A binder for this site on the damage-inducible protein DinB from Chloroflexota faces a mixed chemical problem. Aromatic and aliphatic side chains lie beside charged groups and loops with exposed backbone, so it has to cover greasy surface without leaving polar atoms short of partners. The design here is an 84-residue minibinder. All structures are computed, and every effect on binding is a call from a prediction model's assessment of the interface, not a measurement.

Target sequence: MTAEHFRELYEYHFSLNRKLWDELVMPLSKEQFVQDLPYSVGSIRNQCVHMMNIDDRWFSGLRGEEVPGFANPVHYGTREKIRAEWDGVVEKQREYLASLTDEKLETLMGGDEPFRGWRVLQHVLLHGMDHRAQMLAMLNGMGVKTWPQDYALRLMGRI

Starting binder: NPFVFLRIIIDMPRHRLDYVRGERAETSSRRRRRSYSREIELYEGILEDLEELLQVKEDAADGGTEASPATVQSYYDRIARHLR

Folding the sequences together gives this model.
Amino acid sequence: MTAEHFRELYEYHFSLNRKLWDELVMPLSKEQFVQDLPYSVGSIRNQCVHMMNIDDRWFSGLRGEEVPGFANPVHYGTREKIRAEWDGVVEKQREYLASLTDEKLETLMGGDEPFRGWRVLQHVLLHGMDHRAQMLAMLNGMGVKTWPQDYALRLMGRI
Amino acid sequence: NPFVFLRIIIDMPRHRLDYVRGERAETSSRRRRRSYSREIELYEGILEDLEELLQVKEDAADGGTEASPATVQSYYDRIARHLR
């Protein structure tokens, strides 16, 4: 895979995260947003904070910056706060991806196997898909009308 | 910092263990307590193997070398056995 292939995959990742946020998370009642579910990371709020935080932690590692600690969802009293911080995380990710080279993909990140740049980038994509799928299942269980996440639909220009 | 991504991975079961231990202490449900205890045992085993792997890698780096692929693979096999 090339750096350009990863830039394309990450635009899908960002687009699907934003579509899920705008269409299915923002319209939730506060009760639905914070409803604790005894699976994975808990509420929809916890899922959103977790997705943002894990993207931030892994990309901070890729940039050679200090890796932030775990974010506590309790400190995110509003969806607006989450979105504003998540927008900042995405902006930094886009900056990193814009400068990404094919050589960097084969570089041992942190000087350690198996953490070549392409493998770290792939992990973040897979992690995001996993949590979006969890959120879609949770939302469906709440009676929210959902949609399929499907990379083939992206390739056909449908999403 | 060397091994930053292995440290990121190690942080995940550490964080999960802190949470699950708290939940186990608070629940009155015998069924939930057993489920939490199984999860704790699983992640304690994984964490122990990951921490040993990190130590082996740090020791090799301090000696100016790398942990052998066979040694690293043996830890991956130990971790995989926990997940069965």
């Amino acid at each position: 895979m090339t750096a350009e292939h990863f830039r394309e995959l990450y635009e899908y990742h960002f687009s699907l995260n934003r579509k899920l946020w705008d269409e299915l998370v923002m319209p939730l009642s506060k009760e639905q947003f914070v409803q604790d579910l005894p699976y994975s990371v808990g509420s929809i709020r916890n899922q959103c904070v977790h997705m943002m935080n894990i993207d931030d932690r892994w990309f901070s590692g890729l940039r050679g910056e200090e890796v932030p600690g775990f974010a506590n969802p309790v400190h995110y009293g509003t969806r607006e706060k989450i979105r504003a911080e998540w927008d900042g995380v995405v902006e930094k990710q886009r900056e990193y991806l814009a400068s990404l080279t094919d050589e960097k993909l084969e570089t041992l990140m942190g000087g350690d196997e198996p953490f070549r740049g392409w493998r770290v980038l792939q992990h973040v994509l897979l992690h995001g898909m996993d949590h979006r799928a969890q959120m879609l299942a949770m939302l469906n269980g709440m009676g929210v009308k959902t949609w399929p996440q499907d990379y083939a639909l992206r390739l056909m220009g449908r999403i | 910092n060397p091994f930053v991504f292995l440290r990121i991975i190690i942080d995940m079961p550490r964080h999960r263990l802190d949470y699950v231990r708290g939940e186990r202490a608070e629940t009155s449900s015998r069924r939930r307590r057993r489920s939490y205890s199984r999860e704790i045992e699983l992640y304690e085993g994984i964490l122990e193997d990951l921490e040993e792997l990190l130590q082996v890698k740090e020791d090799a780096a301090d000696g100016g070398t790398e942990a052998s692929p066979a040694t690293v693979q043996s830890y991956y096999d130990r971790i995989a056995r926990h997940l069965r």

The binder initially meets the target mostly through its first helix. Each mutant is made from, and compared with, the best design so far.

## Positions 23, 32 and 36

What does Glu23Lys + Arg32Tyr + Tyr36Trp do to three binder residues that have no steady target contact? The mutant is expected to be a stronger binder, and all three edits carry forward. Lys23 forms a salt bridge with the target's Asp36, while Tyr32 and Trp36, on the second helix, settle against its Pro38. The binder's Tyr19 and Tyr76 also gain backbone hydrogen bonds. Opposite charges and rings against proline are both plausible reasons.

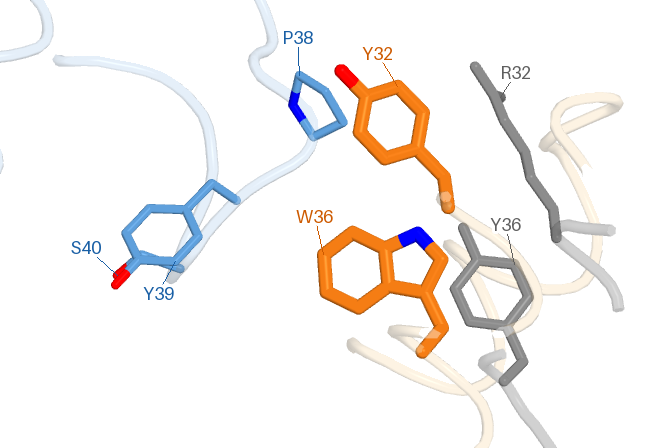
Tyr36Trp and Arg32Tyr near the target's Pro38, Tyr39 and Ser40, with old side chains gray, new ones orange and target residues blue. Dashes in these pictures mark polar contacts in a single prediction; the discussion ignores those that don't recur across predictions.

## Positions 5, 9 and 26

Phe5 lies against the target's Trp58, Gly61, Leu62, Met109, Phe115 and Val120, Ile9 meets its Trp58 and Phe115, and Glu26 sits near its like-charged Asp36. How does Phe5His + Ile9Trp + Glu26Thr fare? A much weaker binder is expected. His5 hydrogen-bonds to the target's Asp112, but neither it nor Trp9 reaches Trp58. Lost hydrophobic packing probably outweighs any relief from removing Glu26's charge.

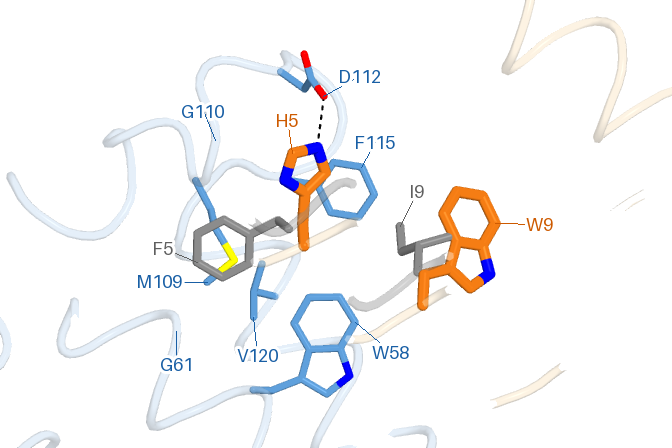
Phe5His and Ile9Trp with the target's Trp58, Met109, Asp112 and Phe115.

## Positions 4, 8 and 32

What about Val4Tyr + Ile8Val + Tyr32Met? Val4 grazes the target's Gly61 and Val67, Ile8 contacts its Trp58 and Val67, and Tyr32 covers its Pro38. This mutant is expected to bind far more weakly. Tyr4 gains a hydrogen bond to the target's Val67 backbone, but the shorter Val8 loses Trp58 and Met32 hardly reaches Pro38, suggesting a poor trade.

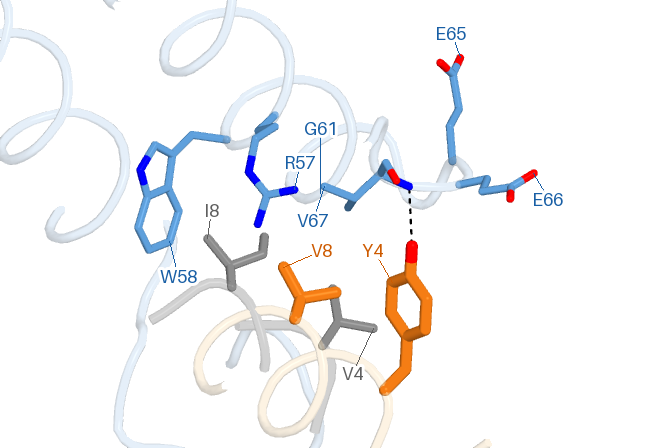
Val4Tyr and Ile8Val beside the target's Trp58, Glu66 and Val67.

## Positions 3, 12 and 19

Phe3, in the binder's opening loop, rests on the target's Asp112, and Met12 now only brushes its Phe70. Tyr19 lies on the target's Val41 and hydrogen-bonds to the backbone there and at Gly42. What follows from Phe3His + Met12Ile + Tyr19Ala? The prediction is a far weaker binder. His3 and Ile12 make only glancing contact, and Ala19 makes no steady contact, so losing tyrosine's reach and hydroxyl is a likely cost.

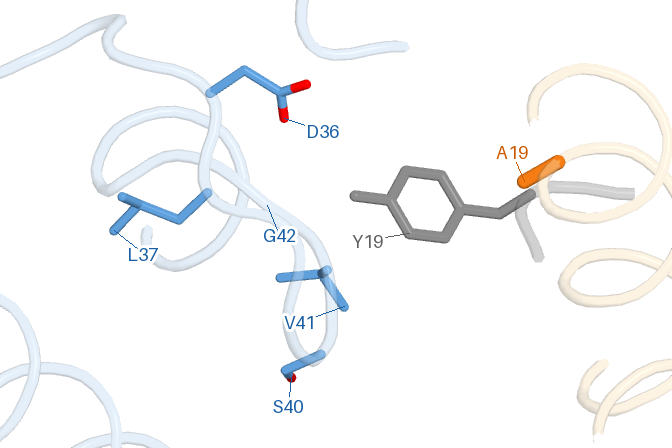
Tyr19Ala near the target's Ser40, Val41 and Gly42.

## Positions 3, 12 and 15

His15 leans on the target's Phe70, which Met12 skims, while Phe3 meets its Asp112. Where does Phe3Ile + Met12His + His15Thr lead? It is expected to give a much weaker binder. Ile3 and His12 find no steady partner, Thr15 scarcely reaches Phe70, and the whole binder shifts, making blame hard to assign.

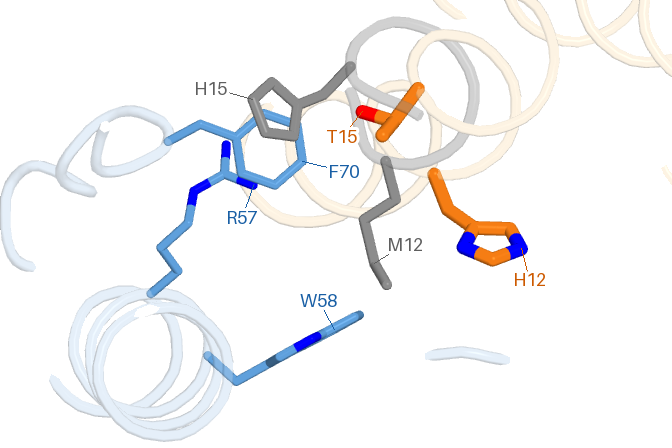
Met12His and His15Thr near the target's Arg57, Trp58 and Phe70.

## Positions 3, 16 and 26

How does Phe3Tyr + Arg16Asn + Glu26Arg compare? Arg16 hydrogen-bonds to the backbone of the target's Ser40, with Phe3 on its Asp112 and Glu26 near its Asp36. The mutant is expected to be a weaker binder. Tyr3 keeps Asp112 and adds a backbone hydrogen bond to the target's Gly110, but Asn16 and Arg26 hold nothing steadily. Asparagine may be too short to replace Arg16.

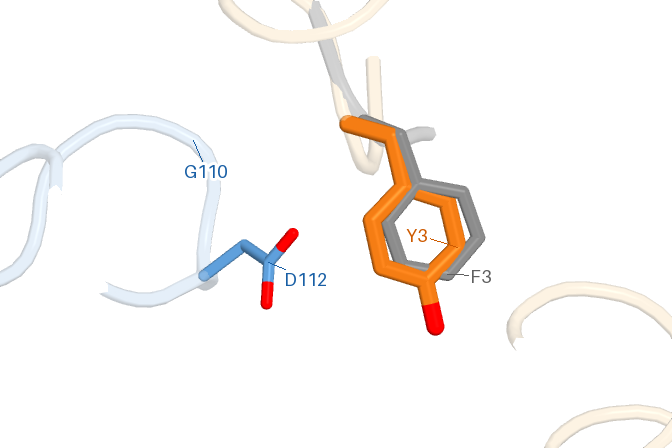
Phe3Tyr beside the target's Gly110 and Asp112.

## Positions 3 and 23

Phe3 touches the target's Asp112, and Lys23 pairs with its Asp36. What happens with Phe3Met + Lys23Phe? Weaker binding is expected. Met3 only grazes the target's Gly110, while Phe23 lies against its Pro38 and Tyr39. That new packing apparently cannot repay the lost salt bridge and Phe3 contact.

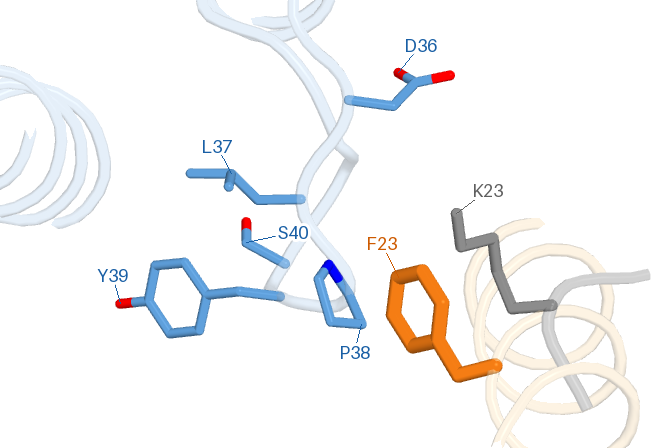
Lys23Phe with the target's Asp36, Pro38 and Tyr39.

## Positions 16 and 32

What comes of Arg16Glu + Tyr32Lys, at the residues touching the target's Ser40 and Pro38 respectively? This is predicted to be a weaker binder. Neither replacement makes steady contact, and the binder's Tyr19 loses its hold too. Glutamate cannot donate hydrogen bonds as arginine does, and lysine offers proline no flat face, so both may contribute.

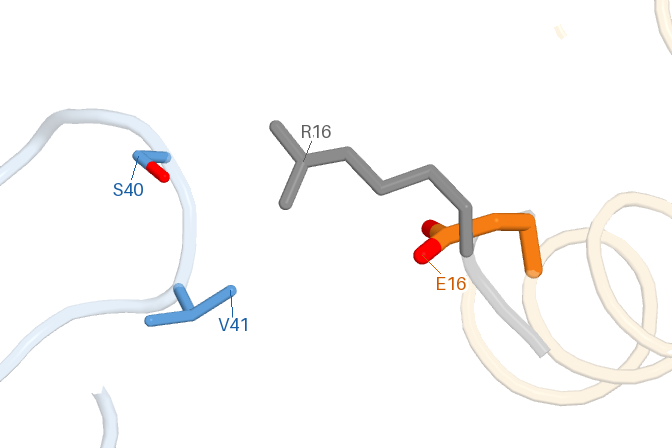
Arg16Glu near the target's Ser40 and Val41.

## Positions 11 and 15

Asp11 forms a salt bridge with the target's Arg57 and, like His15, touches its Phe70. How does Asp11Glu + His15Gln turn out? The expectation is a weaker binder. Glu11 and Gln15 keep the same partners, so the contacts do not explain the decline.

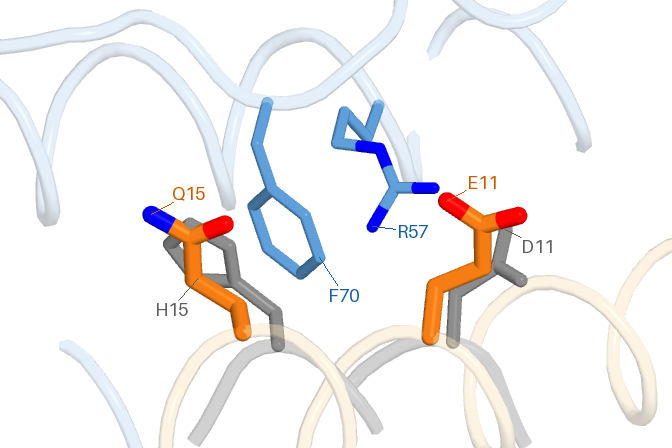
Asp11Glu and His15Gln with the target's Arg57 and Phe70.

## Positions 15, 19 and 76

What is the effect of His15Val + Tyr19Trp + Tyr76Ser? His15 meets the target's Phe70, Tyr19 bonds to its Val41 and Gly42 backbone, and Tyr76, on the third helix, bonds to its Glu113 backbone. The mutant is expected to be a far weaker binder. Val15 still touches Phe70, but Trp19 merely skims the loop and Ser76 loses contact. The missing tyrosine hydrogen bonds are a plausible cause.

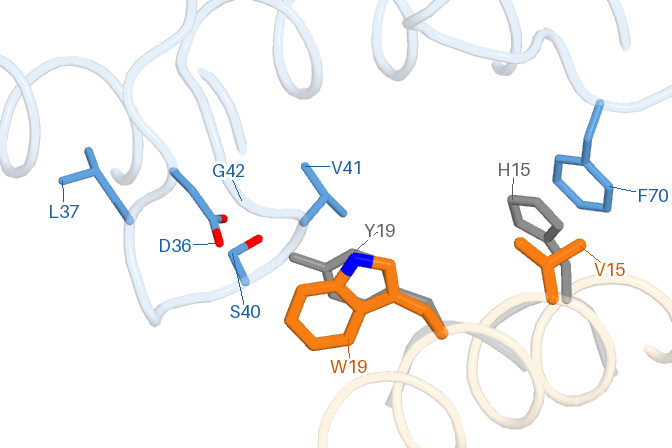
Tyr19Trp and His15Val near the target's Val41, Gly42 and Phe70.

## Positions 5, 6 and 8

Phe5 fills the hydrophobic patch around the target's Trp58, Leu6 brushes its Asp112 and Phe115, and Ile8 spans its Trp58 and Val67. What does Phe5Thr + Leu6Tyr + Ile8Glu bring? Binding is expected to be much weaker. Thr5 has no steady contact, Tyr6 grazes Asp112, and Glu8 keeps only Val67. The binder's Asp11 also loses its salt bridge. Polar side chains probably suit this oily patch poorly.

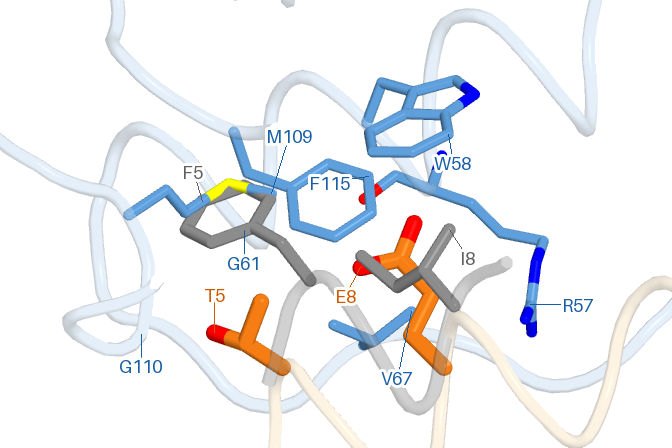
Phe5Thr and Ile8Glu near the target's Trp58, Val67 and Phe115.

## Positions 6, 8 and 9

And Leu6Phe + Ile8Ser + Ile9His? Both isoleucines contact the target's Trp58, while Leu6 lightly touches its Asp112 and Phe115. A far weaker binder is predicted. His9 retains Trp58 and Phe115, but Phe6 loses contact and Ser8 only grazes the target's Arg57 and Val67. Less nonpolar cover over Trp58 may be responsible.

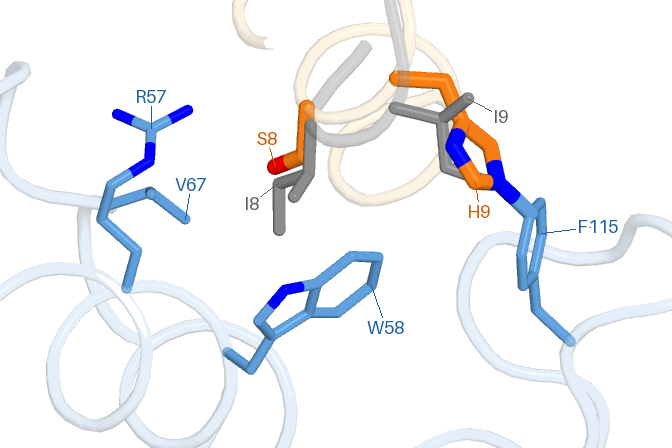
Ile8Ser and Ile9His with the target's Trp58, Val67 and Phe115.

## Positions 6, 8 and 36

Leu6 skims the target's Asp112 and Phe115, Ile8 sits on its Trp58 and Val67, and Trp36 rests on its Pro38. How does Leu6Asn + Ile8Trp + Trp36Met do? It is expected to be a much weaker binder. No reliable bound arrangement emerges, so there are no contacts to interpret, though crowding by Trp8 is one possibility.

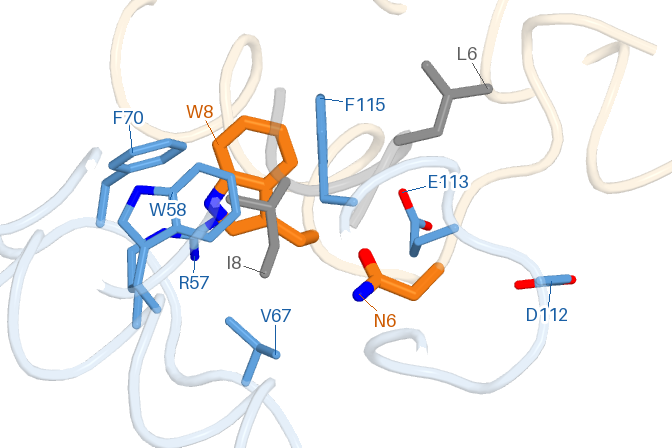
Ile8Trp and Leu6Asn with the target's Trp58, Val67 and Phe115.

## Positions 3, 16 and 23

What does Phe3His + Arg16Asn + Lys23Glu do at the residues meeting the target's Asp112, Ser40 and Asp36 respectively? Far weaker binding is expected. His3 gains hydrogen bonds to the target's Asp112 and Gly110, yet Asn16 and Glu23 lose their partners and the binder's Tyr19 lets go. Releasing the loop around the target's Ser40 likely outweighs the gain.

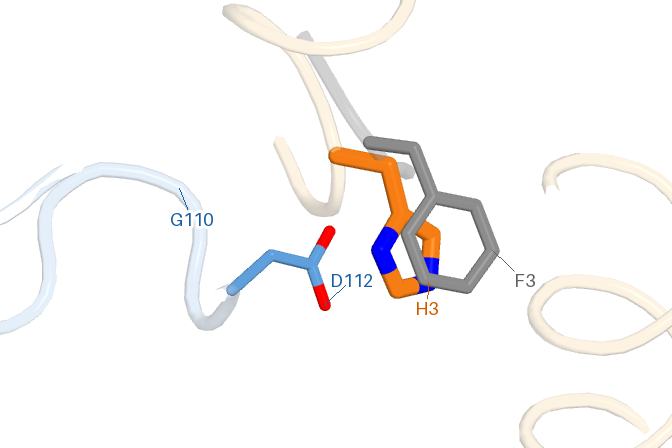
Phe3His beside the target's Gly110 and Asp112.

## Positions 8 and 12

Ile8 contacts the target's Trp58 and Val67, and Met12 hardly touches its Phe70. What happens with Ile8Leu + Met12Glu? The mutant is expected to be a stronger binder and becomes the best design so far. Leu8 keeps both partners and adds the target's Arg57. Glu12 lies against Phe70 and hydrogen-bonds to Trp58, whose ring NH is a natural partner for a carboxylate. Either edit, or both, could explain the gain.

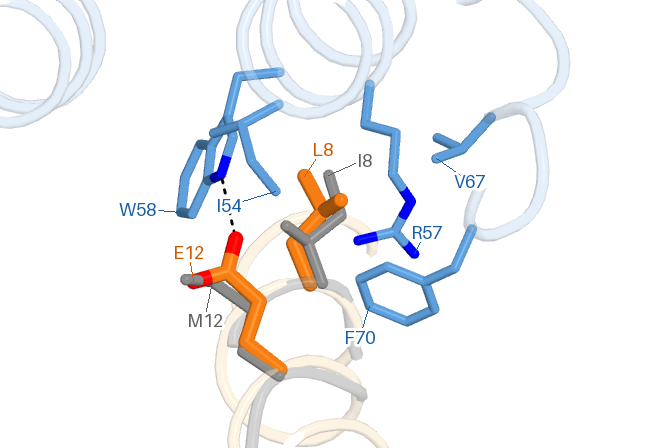
Ile8Leu and Met12Glu with the target's Arg57, Trp58, Val67 and Phe70.

## Positions 11, 68 and 82

How does Asp11Glu + Ser68Asp + His82Thr fare? Asp11 meets the target's Arg57 and Phe70, while Ser68, in a loop, and His82, on the third helix, have no steady target contact. A stronger binder is expected, and these edits are kept. Glu11 holds the same partners, Asp68 and Thr82 stay clear, and the binder's Lys57 gains a hydrogen bond to the target's Glu113 backbone. The cause is unclear, especially as Asp11Glu also appeared in a mutant predicted to be weaker.

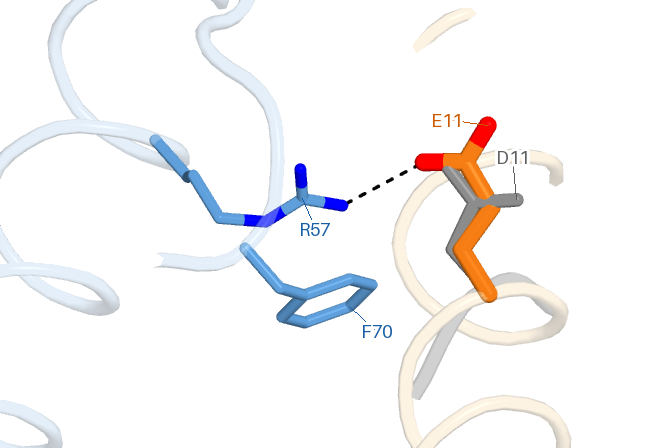
Asp11Glu with the target's Arg57 and Phe70.

## Positions 9, 11 and 12

Ile9 touches the target's Trp58 and Phe115, Glu11 pairs with its Arg57, and Glu12 bonds to its Trp58 while resting on its Ile54 and Phe70. What about Ile9Asn + Glu11Met + Glu12Leu? This is expected to be a far weaker binder. Asn9 keeps only Phe115, and Met11 and Leu12 only Phe70. The lost salt bridge, hydrogen bond and Trp58 packing may all matter.

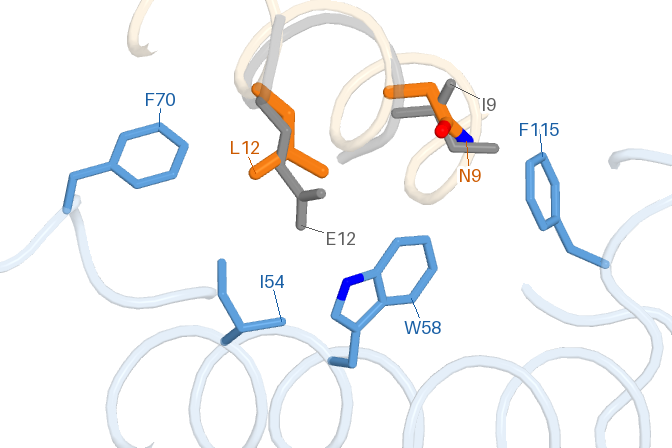
Glu12Leu and Ile9Asn near the target's Ile54, Trp58, Phe70 and Phe115.

## Positions 16 and 19

Arg16 and Tyr19 hydrogen-bond to the target's backbone from Ser40 to Gly42. What results from Arg16Met + Tyr19Val? The mutant is expected to bind much more weakly. Met16 touches the target's Val41 and Val19 grazes its Ser40, but neither side chain can replace those hydrogen bonds, which probably explains the drop.

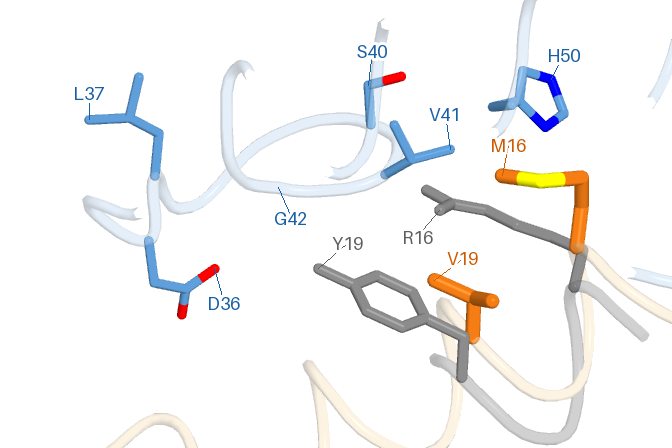
Tyr19Val and Arg16Met near the target's Ser40, Val41 and Gly42.

## What the target wants

The best design overall carries Ile8Leu + Asp11Glu + Met12Glu + Glu23Lys + Arg32Tyr + Tyr36Trp + Ser68Asp + His82Thr. It is expected to be a far stronger binder than the start, with a confidently predicted interface.

Final binder: NPFVFLRLIIEEPRHRLDYVRGKRAETSSRRYRRSWSREIELYEGILEDLEELLQVKEDAADGGTEADPATVQSYYDRIARTLR

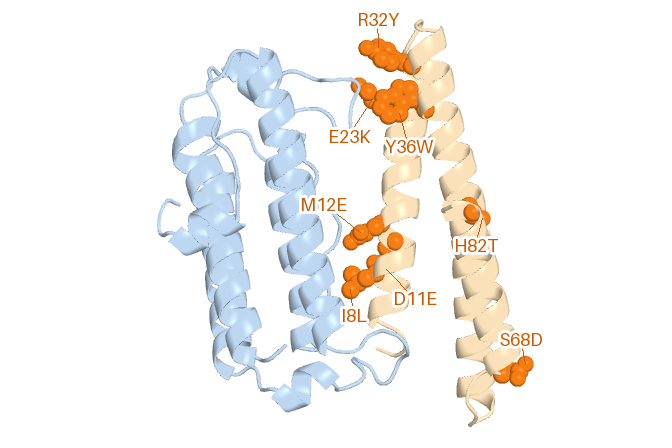
The whole final complex, with the target pale blue, the binder pale orange and side chains that differ from the start as orange spheres.

Because edits always came in groups, the lessons about single positions are inferences. The predictions favor a hydrophobic center on the binder's first helix, with Phe5, Leu8 and Ile9 covering the target's Trp58 and nearby nonpolar residues. Beside it they favor an acid at position 11 for the target's Arg57, Glu12 to hydrogen-bond with its Trp58, and His15 against its Phe70.

Along the target's loop from Asp36 to Gly42, they favor long hydrogen-bond donors in the binder's Arg16 and Tyr19, a positive charge at 23, and aromatic rings at 32 and 36 over the target's Pro38. The binder's Phe3 and Lys57 meet the target's Asp112 on another loop.

The changes to avoid, on these predictions, are small or polar residues in the hydrophobic center, tryptophan at 8, 9 or 19, and trading established salt bridges or backbone hydrogen bonds for nonpolar contact.